Antibody Fv substitutions against a bacterial DUF503 domain-containing protein

The target is a bacterial DUF503 domain-containing protein: MRVNCSGNPGVKNKKRKIENRMLLGICTINLYFPDSHSLKDKRSIIKSIKLRIRNNFNVSVSEINNYDLWKNTTLGIACIGNEKRYLNGVLNEVIKFIENQNKLQVINFKTTIL

The starting Fv, with heavy (HC) and light (LC) chains each numbered sequentially: VH: QVQLQESGPGLVKPSETLSLTCTVSGFSISSYFLHWVRQAPGKGLEWLGVILDAENTYYNTPFTSRLTISVDTSKNQFSLKLSSVTAADTAVYYCARAKSTYLDHWGQGTLVTVSS VL: EIVLTQSPDFQSVTPKEKVTITCRASQSDEAPIHWYQQKPDQSPKLLIKHTTELMSGIPSRFSGSGSGTDFTLTINSLEAEDAATYYCQQHDGFLMTFGQGTKLEIK

All structures and effects on binding described here are computed predictions, not measurements.

Problem: Is HC S31R with LC E53D bad news for binding?

Solution: No, good news: predicted binding rises, and this mutant becomes the current lead. HC Arg31 keeps serine's backbone hydrogen bond to target Gln105 and adds a salt bridge to target Asp35. The shorter LC Asp53 still pairs with target Lys96 but no longer packs against it. This mutant alone cannot apportion the credit.

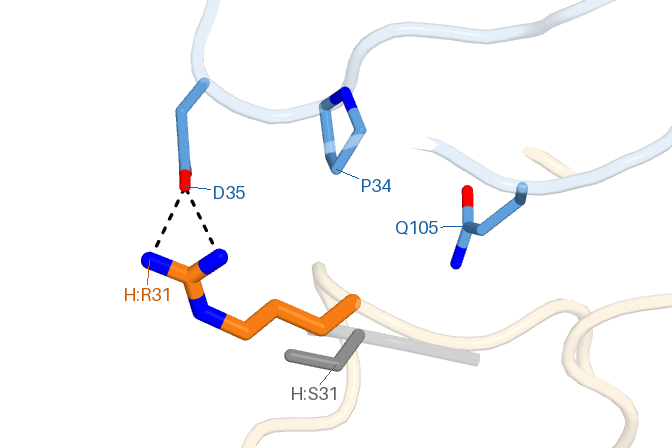
HC S31R, with the old side chain gray, the new one orange, and target Pro34, Asp35 and Gln105 blue. The close-ups each come from a single predicted structure, whose polar contacts are dashed; only those that persist from model to model count as bonds in the text.

Problem: Assume HC S30M is introduced. Is binding predicted to drop?

Solution: No, it is predicted to stay level. Serine and methionine both only graze target Pro34 and Gln105 from CDR-H1, so the longer side chain apparently finds little to grip.

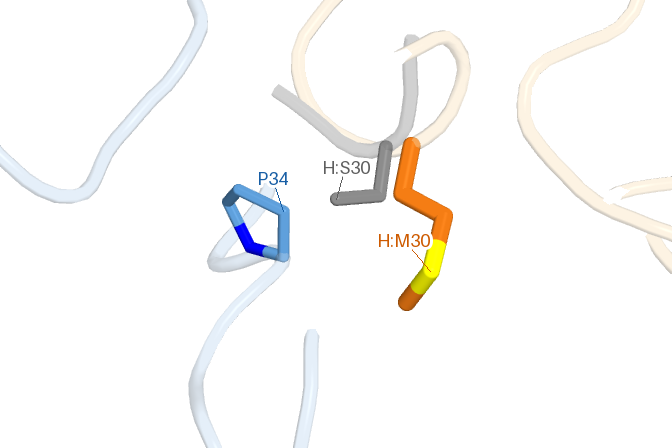
HC S30M beside target Pro34.

Problem: Is binding impaired by HC R31K with LC E30N?

Solution: No, predicted binding is preserved. HC Lys31, also positive, keeps the bridge to target Asp35. In CDR-L1, LC Asn30 rests against target Thr111 as glutamate does and adds a hydrogen bond to its backbone, without evident benefit. Neither substitution is kept.

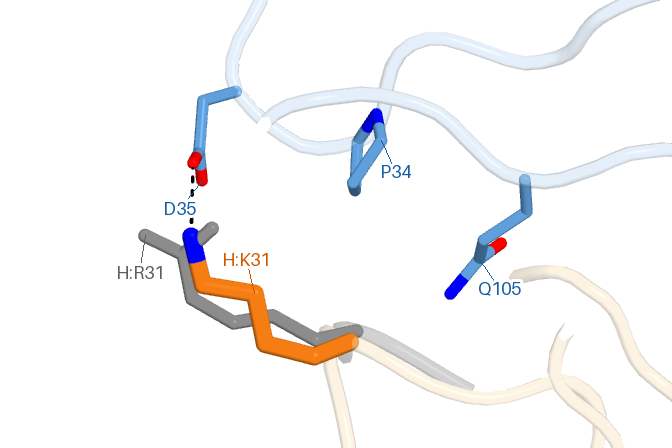
HC R31K with target Pro34, Asp35 and Gln105.

Problem: Does the HC S100D mutant enhance binding?

Solution: No, it sharply reduces predicted binding. HC Ser100 in CDR-H3 sits against target Glu99 and hydrogen-bonds to it. The mutant cannot be placed reliably, plausibly because aspartate brings extra bulk and a like charge beside that glutamate.

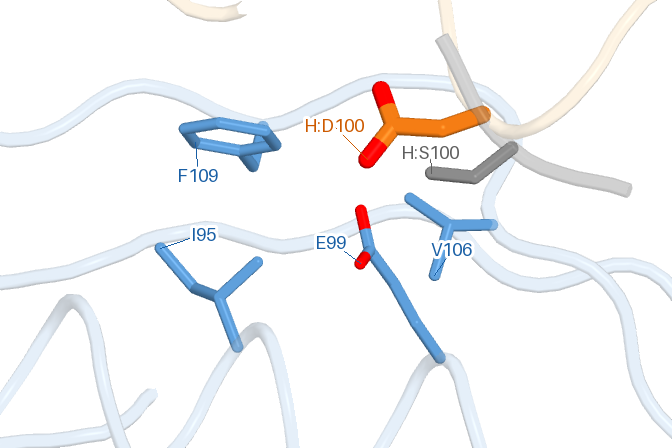
HC S100D amid target Ile95, Glu99, Val106 and Phe109.

Problem: Does HC S100Q with LC G93T leave affinity intact?

Solution: No, predicted affinity drops steeply. HC Gln100 bonds to the backbone of target Glu99 and Val106, while neighboring HC Lys99 loses its hydrogen bonds to both and to target Gln101. LC Thr93 retains glycine's backbone bond to target Asn108. Crowding in CDR-H3 is a possible cause, though the two substitutions are not separated here.

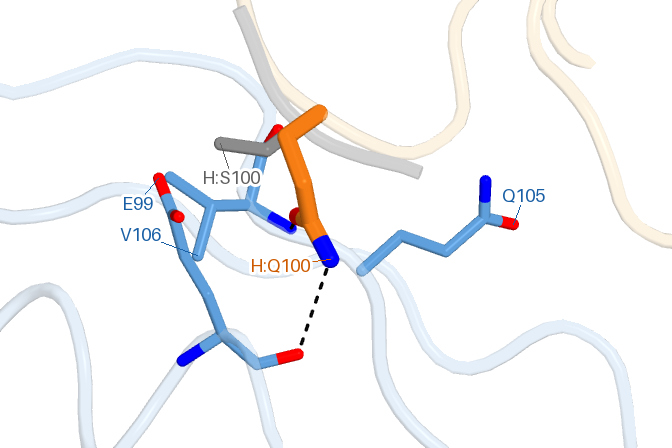
HC S100Q with target Glu99, Gln105 and Val106.

Problem: What is the binding outcome of HC S100W?

Solution: A large predicted reduction, with no dependable model of the complex. Tryptophan's double ring probably cannot fit where serine's small hydroxyl meets target Glu99.

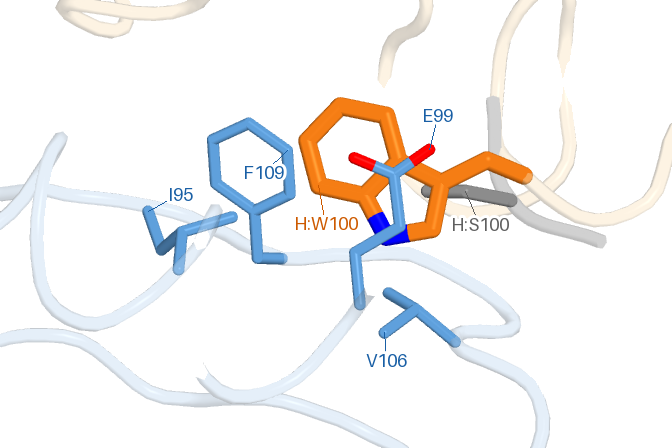
HC S100W amid target Ile95, Glu99, Val106 and Phe109.

Problem: Is LC G93I bad news for binding?

Solution: No, the prediction is neutral. This CDR-L3 position bonds to target Asn108 through its backbone, which isoleucine does just as glycine does.

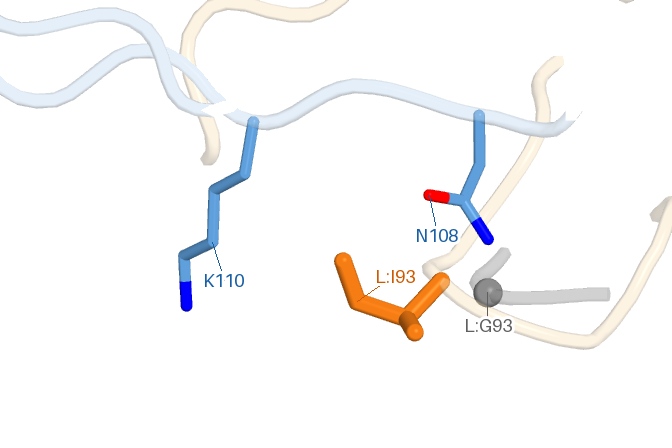
LC G93I near target Asn108 and Lys110.

Problem: Assume LC D53W is introduced. Is binding predicted to drop?

Solution: No, it is predicted to hold steady, although the Fv sits differently. This CDR-L2 residue trades its salt bridge with target Lys96 for packing against target Asn92, Ile95, Lys96 and Phe109. The broad ring may compensate for the lost charge pair. The current lead keeps aspartate.

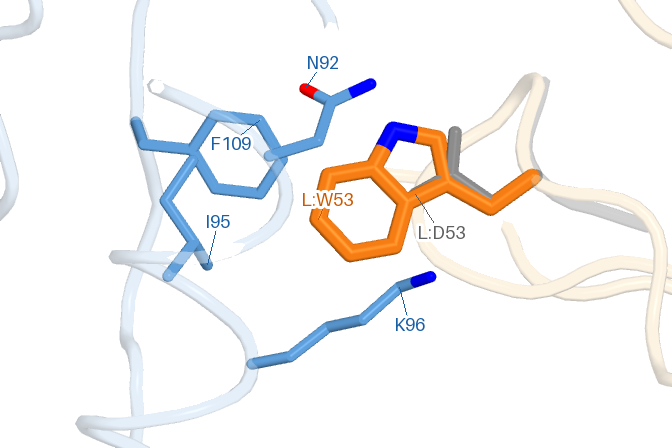
LC D53W with target Asn92, Ile95, Lys96 and Phe109, the old binder overlaid on the new pose.

Problem: Is binding impaired by HC K99L?

Solution: No, modelled binding is preserved. HC Lys99 hydrogen-bonds to the backbone of target Glu99, Gln101 and Val106 and leans on target Gln105, whereas leucine merely brushes that glutamine. The contacts do not explain why this loss costs so little. Lysine stays.

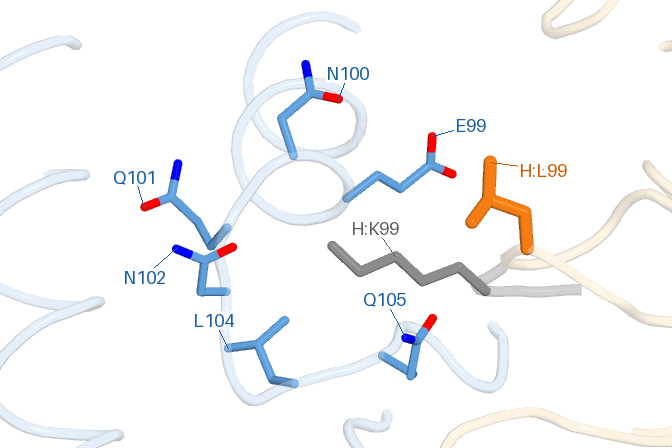
HC K99L near target Glu99, Gln101 and Gln105.

Problem: Does HC S100L with LC F94L enhance binding?

Solution: No, it greatly reduces predicted binding, and no trustworthy pose emerges. The pair removes the HC hydroxyl that bonds to target Glu99 and the LC ring that lies against target Ile107. The result fits the other enlargements of HC Ser100, but LC F94L may contribute.

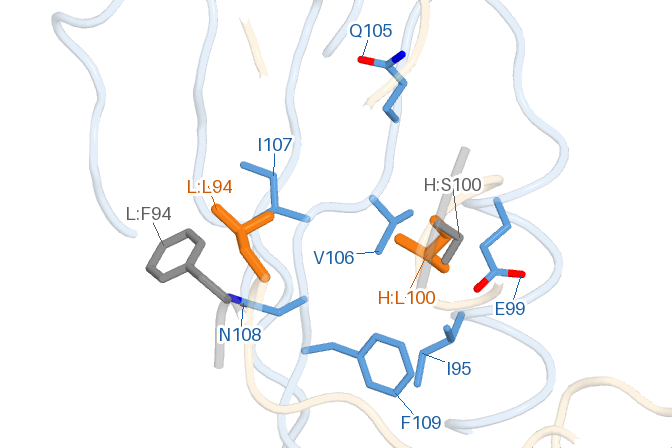
HC S100L and LC F94L overlaid on the earlier pose, near target Glu99, Val106, Ile107 and Asn108.

Problem: Does HC R31S leave affinity intact?

Solution: No, predicted affinity drops. Restoring serine keeps the backbone bond to target Gln105 but forfeits the salt bridge to target Asp35, and packing regained elsewhere does not make up for it. This isolates a benefit of HC Arg31, most likely its charge.

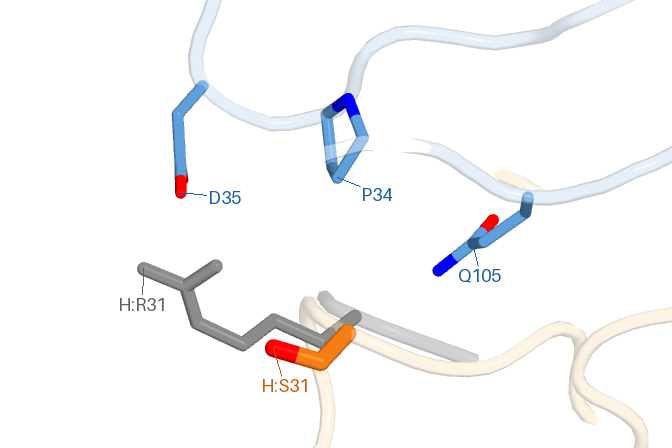
HC R31S with target Pro34, Asp35 and Gln105.

Problem: What is the binding outcome of LC F94H?

Solution: A predicted improvement, carried into the current lead. Phenylalanine in CDR-L3 packs against target Ile107, while histidine only skims target Ile107 and Asn108. A ring with a polar group may suit the spot beside that asparagine, but these contacts alone do not account for the gain.

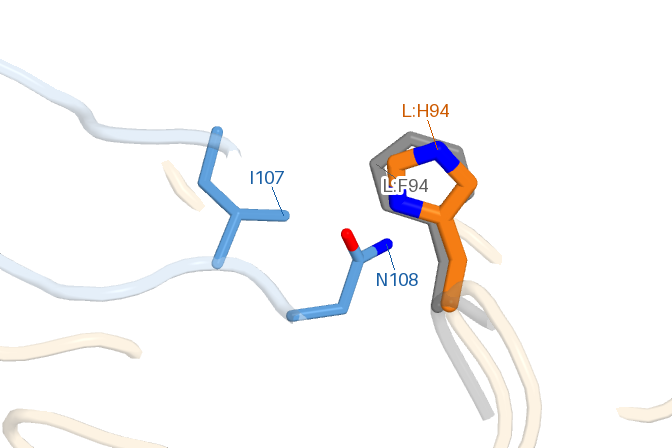
LC F94H beside target Ile107 and Asn108.

Problem: Is HC F33D bad news for binding?

Solution: Yes, predicted binding suffers badly. HC Phe33 in CDR-H1 nestles among target Tyr32, Gln105, Val106 and Ile107, and with aspartate the Fv's placement becomes uncertain. Burying a charge against this largely nonpolar patch is probably costly.

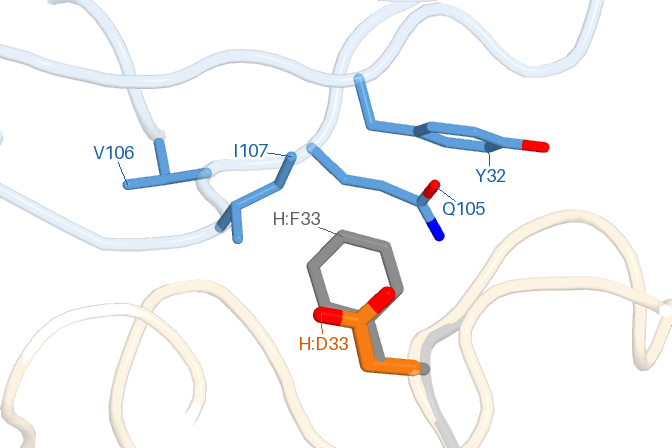
HC F33D overlaid on the earlier pose, with target Tyr32, Gln105, Val106 and Ile107.

Problem: Assume LC H94Y is introduced. Is binding predicted to drop?

Solution: No, it is predicted to stay level. Tyrosine restores packing against target Ile107 and, like histidine, offers a ring with a polar group, which may be why either serves. Histidine is retained.

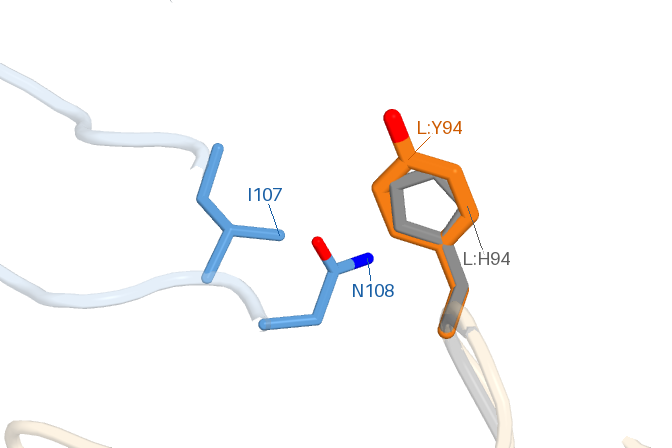
LC H94Y beside target Ile107 and Asn108.

Problem: Is binding impaired by HC F33L?

Solution: Not at all; predicted binding is enhanced, and this mutant becomes the current lead. Of phenylalanine's partners, leucine keeps only target Gln105. However, the HC Ser30 backbone now bonds to target Gln105, HC Asn56 bonds to target Asn72, and HC Tyr102 packs against target Glu99. A smaller, still hydrophobic side chain may let the surrounding loops settle closer.

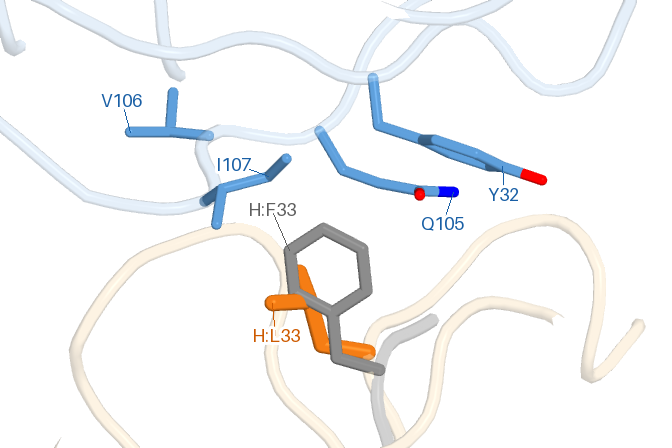
HC F33L with target Tyr32, Gln105, Val106 and Ile107.

Problem: Does the LC H50K mutant enhance binding?

Solution: No, it severely reduces predicted binding. LC His50 in CDR-L2 lies against target Lys96 and Glu99 and hydrogen-bonds to the latter. Lysine forms a salt bridge with that glutamate but loses contact with target Lys96. Despite some added packing, the new HC Ser30 and Asn56 bonds vanish, as does a bridge from LC Glu30 to target Lys84. The long, charged side chain seems to shift the wider interface.

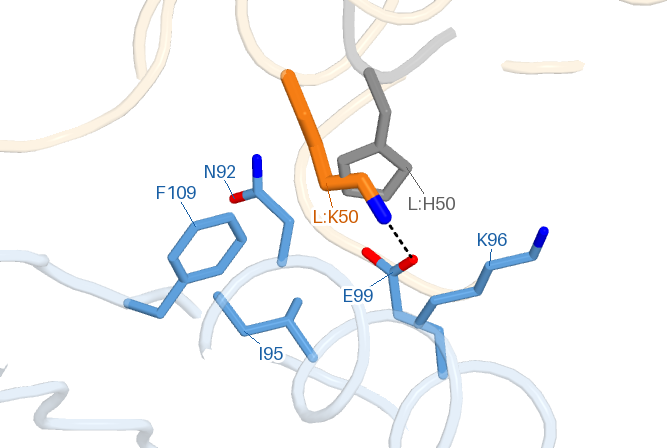
LC H50K among target Asn92, Ile95, Lys96, Glu99 and Phe109.

The best design carries HC S31R, HC F33L, LC E53D and LC F94H, and is predicted to bind far better than the start: VH: QVQLQESGPGLVKPSETLSLTCTVSGFSISRYLLHWVRQAPGKGLEWLGVILDAENTYYNTPFTSRLTISVDTSKNQFSLKLSSVTAADTAVYYCARAKSTYLDHWGQGTLVTVSS VL: EIVLTQSPDFQSVTPKEKVTITCRASQSDEAPIHWYQQKPDQSPKLLIKHTTDLMSGIPSRFSGSGSGTDFTLTINSLEAEDAATYYCQQHDGHLMTFGQGTKLEIK

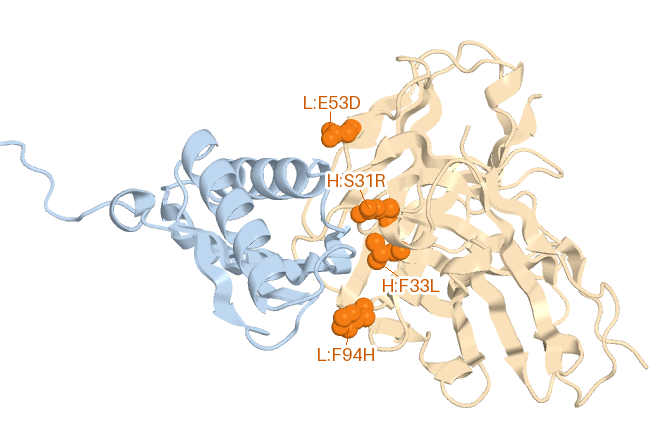
The final complex, with the target pale blue, the binder pale orange and side chains changed from the start as orange spheres.

The predictions favor a binder that covers the target strand from Gln105 to Thr111 and surrounds the target's helical Glu99 with hydrogen bonds from HC Ser100, HC Tyr102 and LC His50. They also favor a positive side chain at HC 31 facing target Asp35, a medium-sized hydrophobic one at HC 33, and a polar ring at LC 94, where histidine bonds to target Asn108 in the final model. HC 30, HC 99, LC 30, LC 53 and LC 93 each tolerate some change.

The predictions argue against enlarging HC Ser100, placing aspartate at HC 33, or putting lysine at LC 50, where a new salt bridge comes with losses across the interface.